Scientist: The target is a mycoredoxin from a Chloroflexota bacterium: MSNGIMMYSTTWCPDCRTAKRVFKEEQIAYTEIDIEKDESARDLVVKLNGGNQVVPTIVFPDGSMLAEPSAAVLKEKIASLR

The starting nanobody, numbered sequentially along its chain, is: QVQLVESGGGLVQAGGSLRLSCAASGSDAIMLIVGWYRQAPGKQRDFLAVINRNGNTNYADSVKGRFTISRDNAKNTAYLQMNSLKVEDTAVYYCAALILGLSPGAYWGQGTQVTVSS

Computed backbone of the complex, before any changes:
């Protein structure tokens, strides 16, 4: 479990559910962090995003990030990493 | 267990420079997002700078132009270059990180003291 995808989310997040469905369909492992339950993790993500709290924020092993991606954008990104 | 370890702190004269380092010890776990914070005695912890794995950064306005965050992914290490130091920069400096391959959540170092004398 060394290199993977991190998804920063909240409990109620429709776009997060879409991302989870795409990850399941594509058989992609990811680690989910509920930023409402970890204030330090939330602060890091918010500060990186320029002060905006955006969920889901997905960080990929190459360091790239997607914020609130559509299913199509997310699937395209996953394909590019294969 | 993984610990973040800060190094490079110490005593420096005003106007001087220091470079702090932050590394994850005891594991090959990768730091994805690394931030630097500081806390002076009797004050709240202040955000300074953040960097993700591909090099994108943001800074607190109070240090922009004087401090530079960077990282070396081959060494799994992040740095804070602090220039033009002022007495007001005296504090304990902490790194925090989100780490792949470990339990979710942020990890913190124990802190390194920076003291700026006039």
């Amino acid at each position: 479990m060394s290199n993977g995808i991190m998804m920063y989310s909240t409990t109620w997040c429709p776009d997060c559910r879409t991302a989870k469905r795409v990850f399941k369909e594509e058989q992609i492992a990811y680690t989910e962090i509920d930023i409402e339950k970890d204030e330090s993790a939330r602060d890091l993500v918010v500060k990186l995003n320029g002060g905006n709290q955006v969920v889901p924020t997905i960080v990929f092993p190459d360091g790239s990030m997607l914020a609130e991606p559509s299913a199509a954008v997310l699937k395209e990104k996953i394909a590019s990493l294969r | 267990q993984v610990q973040l370890v800060e190094s490079g702190g110490g005593l420096v004269q005003a106007g001087g420079s220091l470079r702090l380092s932050c590394a994850a010890s005891g594991s090959d776990a990768i730091m994805l997002i690394v931030g630097w914070y500081r806390q002076a005695p009797g004050k709240q912890r202040d955000f300074l700078a953040v960097i993700n794995r591909n090099g994108n950064t943001n800074y607190a306005d109070s240090v922009k132009g004087r401090f530079t965050i960077s990282r070396d992914n081959a060494k799994n290490t992040a740095y804070l270059q602090m220039n033009s130091l002022k007495v007001e920069d005296t504090a304990v400096y902490y790194c925090a990180a989100l780490i792949l391959g470990l339990s979710p959540g942020a990890y913190w170092g124990q802190g390194t003291q920076v003291t700026v004398s006039s």

How does it sit?

Colleague: It covers a target helix and the neighboring strands. Binder I33, V50 and L98 meet a hydrophobic patch around target Y8, L44 and L48, while binder L32 and L100 rest on target M6. Framework Y37 and W108 hydrogen-bond to target D43 and S40. All structures and binding changes here are computed predictions, not observations.

Scientist: The first step is N52T/R53S. In CDR2, N52 contacts target L48 and hydrogen-bonds to the G63 backbone; R53 grazes P61 and G63.

Colleague: The pair is predicted to diminish binding. S53 takes over the G63 bond, but binder N58 loses its bond to target L48. Threonine may be too short at 52.

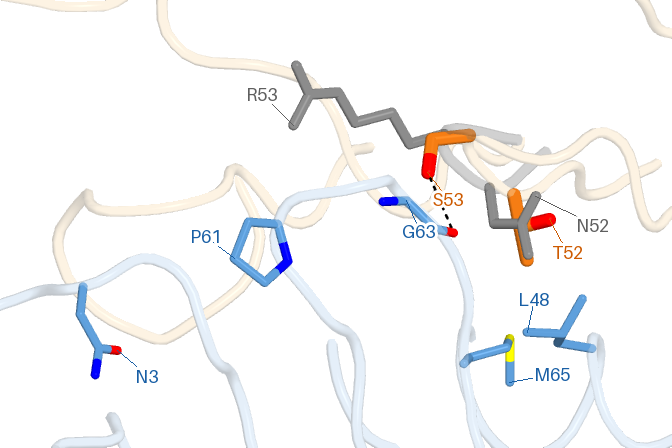
N52T/R53S near target L48 and G63, with old side chains gray, new ones orange and target residues blue. Dashes in these pictures mark polar contacts in a single prediction; only those that persist from model to model count as bonds in the text.

Scientist: What about N52Q/G101S? That changes the same asparagine and a CDR3 glycine with no steady contact.

Colleague: It is superior by the score and becomes the running best. Q52 trades the G63 bond for one to target Y8 and adds packing against M65. S101 makes no steady contact, so glutamine's longer reach is the likelier cause.

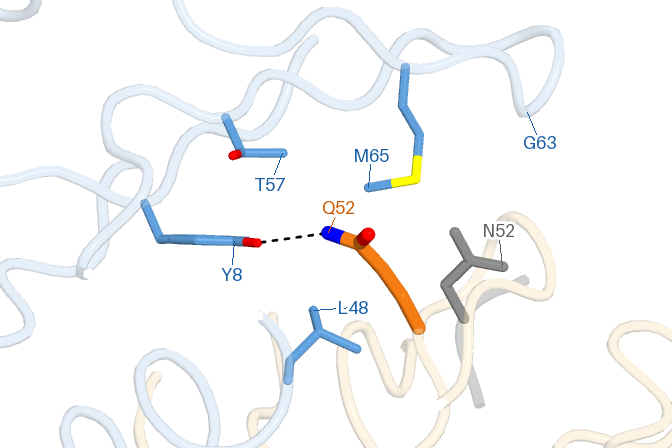
N52Q beside target Y8, L48 and M65.

Scientist: Next is L32N/L100N. CDR1's L32 lies against target M6 and V59, and L100 against target M6 and I33.

Colleague: The score is essentially unchanged, so the leucines stay. Both asparagines still cover target M6, and N100 hydrogen-bonds to T31, but binder Q52 swaps its Y8 bond for one to G63. Gains and losses may cancel.

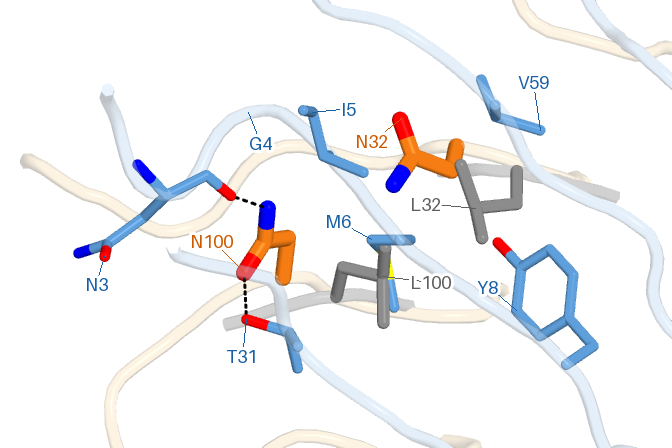
L32N/L100N around target M6, T31 and V59.

Scientist: And I99V/L102P in CDR3? These residues only brush target I33 and M1, respectively.

Colleague: The calculation disfavors them. Neither replacement makes much contact, and binder Q52 and N54 lose their holds on target Y8 and M65. Proline may reshape the loop.

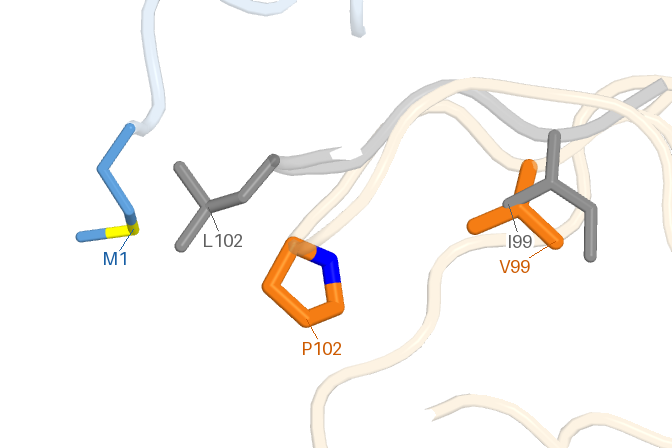
I99V/L102P with target M1.

Scientist: Then N56F/L100N, where N56 skims target L48 and L100 contacts target M6 and I33?

Colleague: That is expected to hurt. F56 settles against target L48, but N100 keeps only M6, with no hydrogen bond to offset burying a polar group. The binder's Q52 and N54 contacts with target Y8 and M65 also go.

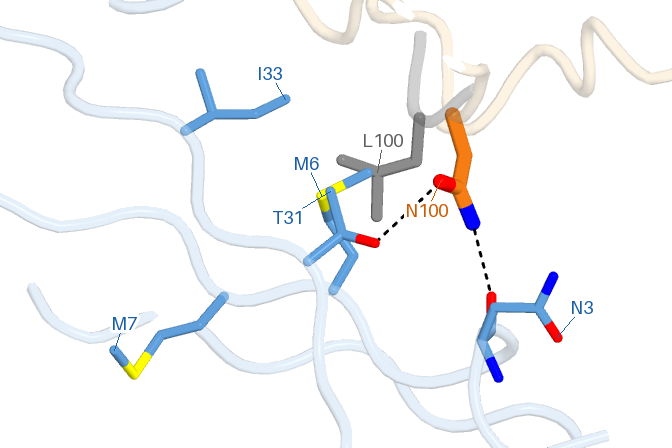
L100N near target M6, T31 and I33.

Scientist: Consider L32P/V34I/L98F. L32 covers target M6 and V59, V34 grazes L44, and L98 meets target Y8, I33 and A41.

Colleague: It is far inferior by the score, with no reliable docked structure. Proline might distort CDR1, or phenylalanine might crowd the patch.

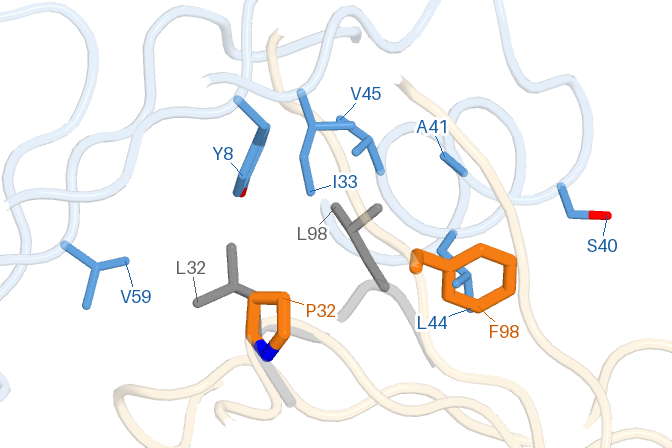
L32P/L98F laid onto the earlier pose, near target Y8, L44 and V59.

Scientist: How about L32N/N54G/L98I? That takes the same two leucines, plus N54, which rests on target M65.

Colleague: This is predicted to boost binding greatly and is the new running best. N32 keeps target M6 and V59 and hydrogen-bonds to Y8, while binder Q52 bonds to G63 instead. I98 fits against target Y8, A41 and L44, and G54 makes little contact. Better packing beside a satisfied tyrosine hydroxyl could explain it, though no mutation is isolated.

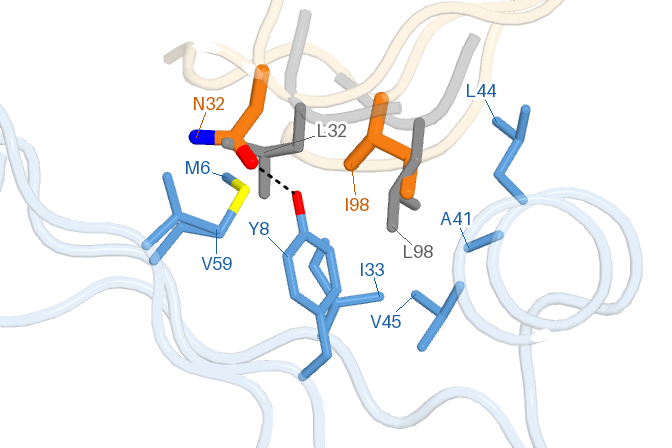
L32N/L98I around target M6, Y8 and L44.

Scientist: Now N56F/I99V/L100N. N56 just reaches target L48 and M65, I99 brushes M6, and L100 contacts G4, M6 and T31.

Colleague: The calculation favors it, and all three are carried forward. N100 hydrogen-bonds to target T31, and binder N58 regains the L48 backbone; F56 and V99 contribute little contact. Each appeared in a losing step earlier, so context seems to matter.

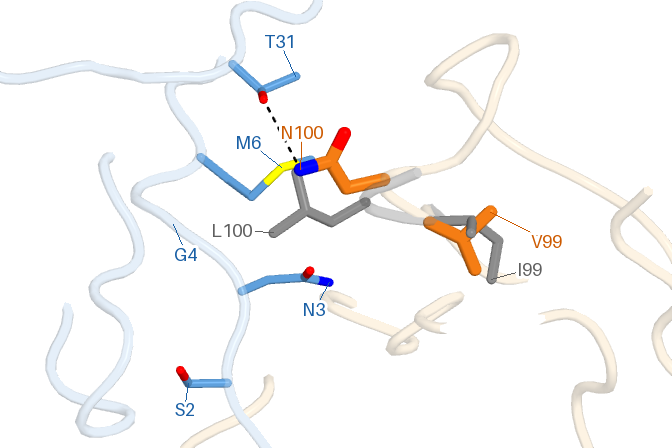
I99V/L100N near target M6 and T31.

Scientist: Next, N32L/N58T/G105S. N32 bonds to target Y8, N58 to the K47 and L48 backbone, and G105 grazes I33 and D38.

Colleague: Predicted binding falls sharply. L32 retains only target M6, T58 keeps one backbone bond, and binder N100 lets go of T31. Losing polar anchors is a plausible cause.

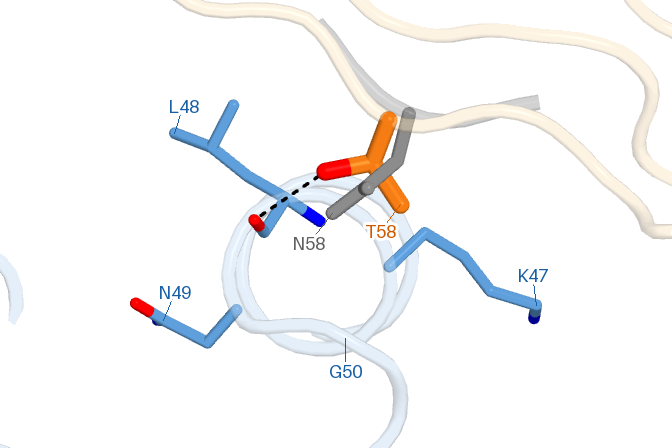
N58T beside target K47 and L48.

Scientist: What of I30A/I33V/V50L? I30 has no steady partner, binder I33 covers target Y8, L44 and L48, and V50 meets K47 and L48.

Colleague: It is inferior by the score. A30 picks up target S2 and L50 keeps valine's partners, but V33 reaches only L44, probably leaving the patch underfilled.

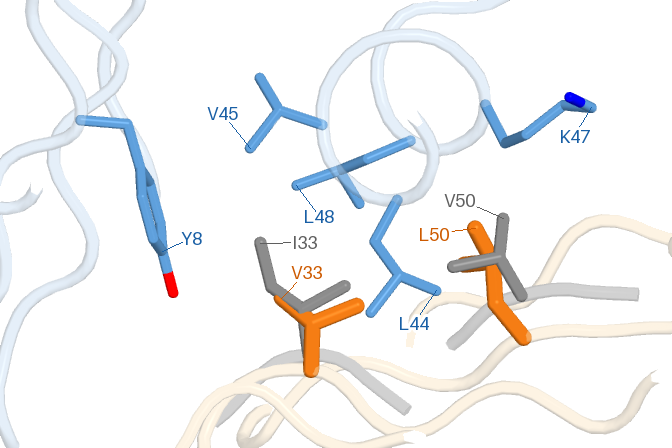
I33V/V50L against target Y8, L44 and L48.

Scientist: And N32E/Q52F? N32 bonds to target Y8, while Q52 contacts L48 and M65 and bonds to G63.

Colleague: This is expected to hurt badly, and no trustworthy pose emerges. Glutamate could bury a charge, and phenylalanine cannot donate glutamine's hydrogen bond.

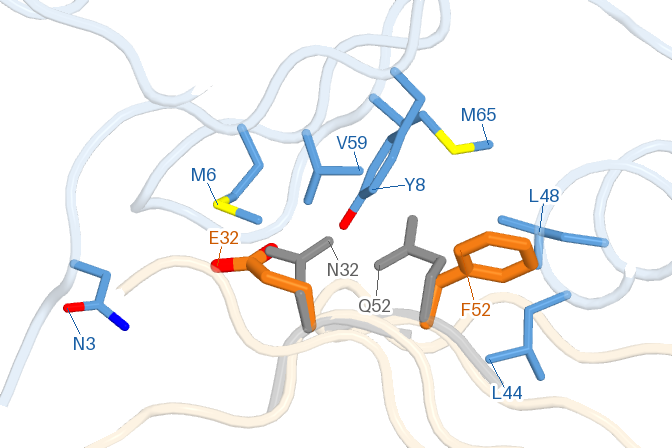
N32E/Q52F laid onto the earlier pose, near target Y8, L48 and M65.

Scientist: In CDR1, take D28R/I30Y/G35L. The first two lack steady contacts, and G35 lies just within reach of target L44.

Colleague: The calculation strongly disfavors it and cannot place the binder with confidence. There may be no room for a side chain at 35.

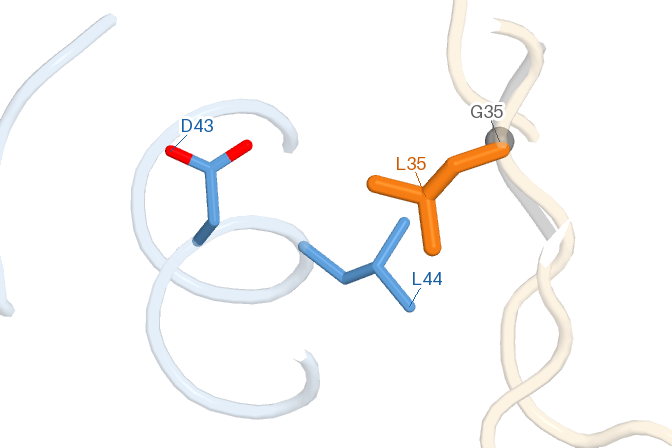
G35L laid onto the earlier pose, beside target D43 and L44.

Scientist: Then D28K/G54Y/A96L? D28 has no steady partner, G54 skims target G63, and A96 skims L44.

Colleague: It scores as far inferior despite new contacts: K28 with target M1, Y54 with D62 and G63, and L96 with S40 and L44. Binder W108 and R53 lose packing on target S40 and P61, suggesting that bulk displaces existing contacts.

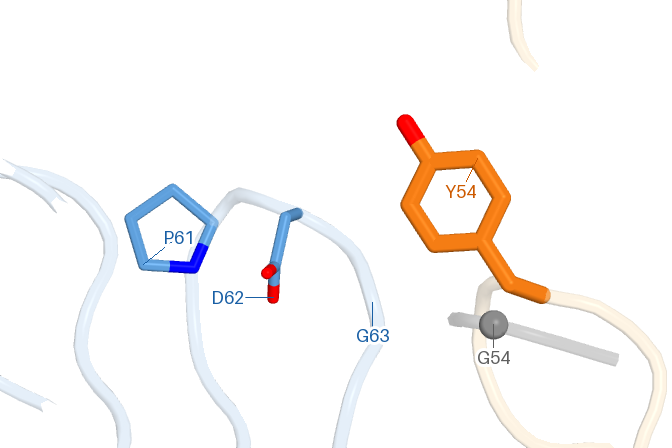
G54Y beside target D62 and G63.

Scientist: Next comes G35N/A96W/N100Y. G35 and A96 graze target L44, and N100 contacts M6 and bonds to T31.

Colleague: It is predicted to diminish binding severely, and the docking is uncertain. Enlarging both residues facing target L44 may obstruct the helix.

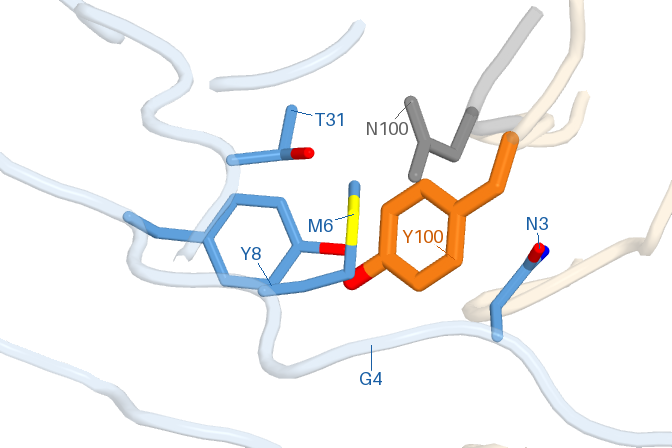
N100Y laid onto the earlier pose, near target M6 and T31.

Scientist: What about G35L/N58Y/I98F? G35 borders target L44, N58 holds the K47 and L48 backbone, and I98 meets Y8, A41 and L44.

Colleague: The calculation is heavily against it, with no dependable pose. Crowding seems likely, and both steps with F98 fare this way, though neither tests it alone.

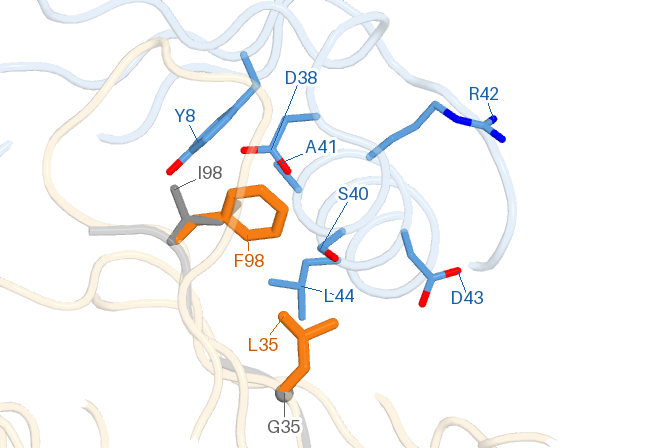
G35L/I98F laid onto the earlier pose, near target Y8, A41 and L44.

Scientist: And D28N/R53S/N100S? D28 has no steady contact, R53 rests on target P61, and N100 bonds to T31.

Colleague: By the score it is a tie, so the running best stands. S53 makes only glancing contacts, but S100 bonds to target N3 and binder I30 engages S2 and N3, perhaps compensating.

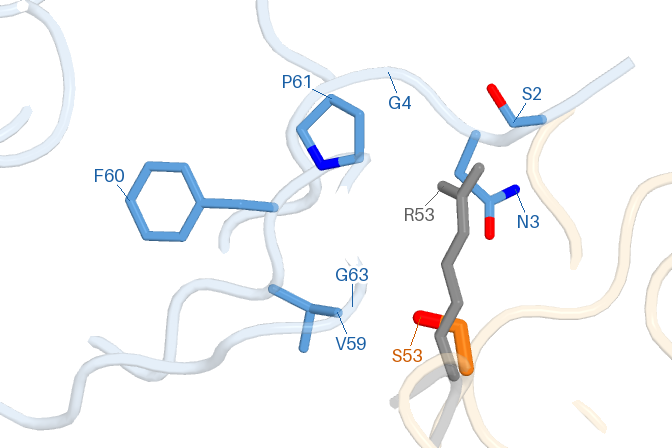
R53S near target V59, P61 and G63.

Scientist: Now G35R/R53S, again changing the residues by target L44 and P61.

Colleague: That is expected to hurt greatly and yields no credible pose. Since R53S was tolerated in the previous step, arginine at 35 is the likelier problem.

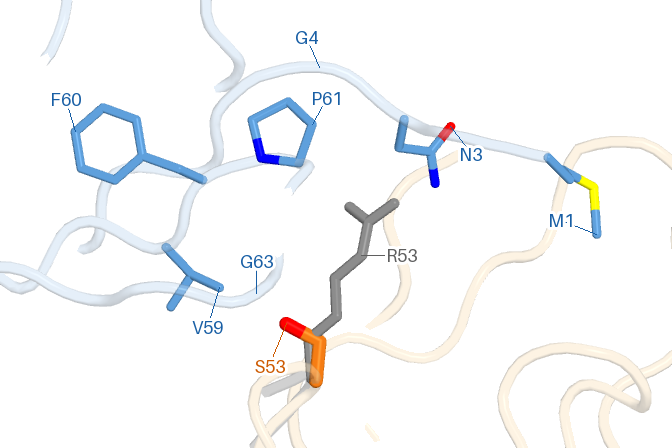
R53S laid onto the earlier pose, near target P61 and G63.

Scientist: How does R53K/N58F fare? R53 contacts target P61, and N58 bonds to the K47 and L48 backbone.

Colleague: Predicted binding hardly moves, and neither mutation is kept. K53 shifts to target G63, while F58 lies against K47 and G50. Aromatic packing may replace the lost hydrogen bonds.

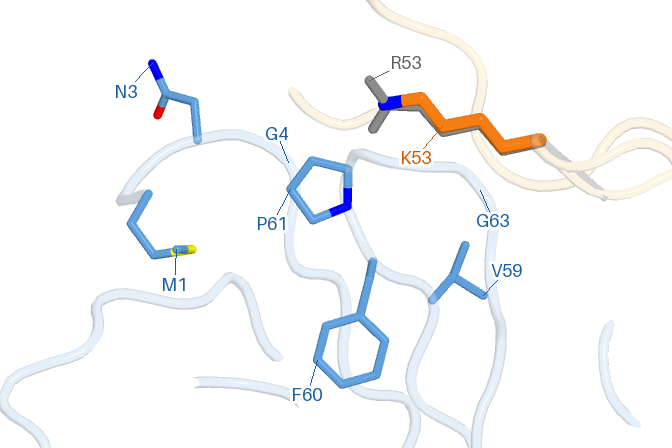
R53K near target P61 and G63.

Scientist: And Q52D/I98L/S103N? Q52 holds target L48, M65 and G63, I98 meets Y8, A41 and L44, and S103 has no steady partner.

Colleague: The calculation disfavors it by a wide margin. L98 keeps the same partners and N103 has none, but D52 retains only target L48. A shorter, charged side chain probably suits that hydrophobic edge poorly.

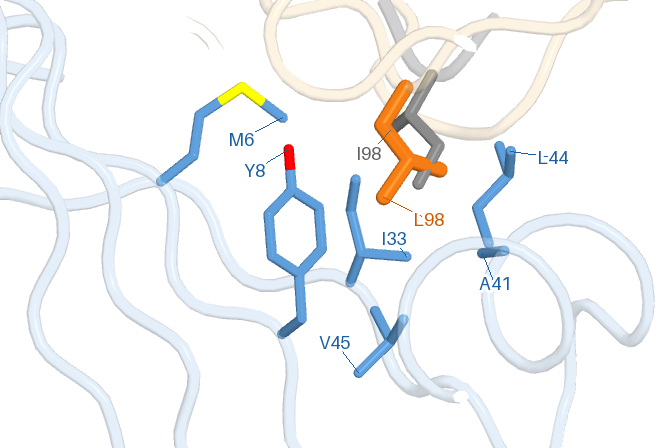
I98L against target Y8, A41 and L44.

Scientist: Which design is best overall?

Colleague: The one carrying L32N/N52Q/N54G/N56F/L98I/I99V/L100N/G101S. It is far superior to the start by the score, with a confidently predicted interface: QVQLVESGGGLVQAGGSLRLSCAASGSDAIMNIVGWYRQAPGKQRDFLAVIQRGGFTNYADSVKGRFTISRDNAKNTAYLQMNSLKVEDTAVYYCAAIVNSLSPGAYWGQGTQVTVSS

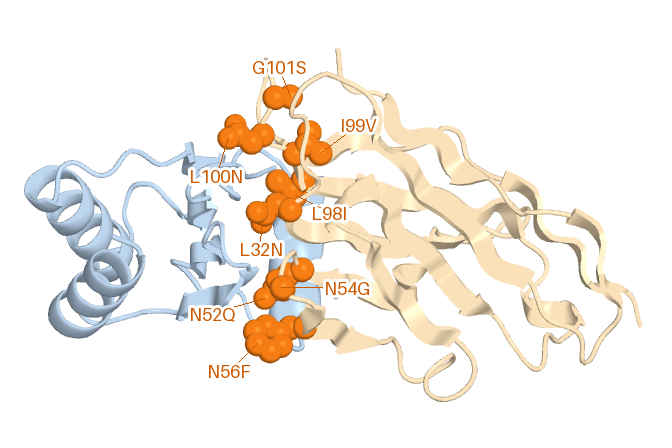
The final complex, with the target pale blue, the binder pale orange and changed side chains as orange spheres.

Scientist: So what does this target want?

Colleague: The predictions favor a snug aliphatic center: binder I33, V50 and I98 over the patch formed by target Y8, A41, L44 and L48. Around it they favor neutral amides, with binder N32 bonding to target Y8, Q52 to G63 and N100 to T31. Binder Y37, W108 and the A106 backbone hold target D43, S40 and D38 throughout the improvements.

Binder N58 bonds to the backbone at the helix end, although phenylalanine appears tolerated there, and position 53 also looks permissive. The predictions argue against enlarging binder G35 or A96, shortening binder I33, placing an aromatic at 98, or putting acids at 32 or 52. Because mutations always come in groups, these preferences are inferences.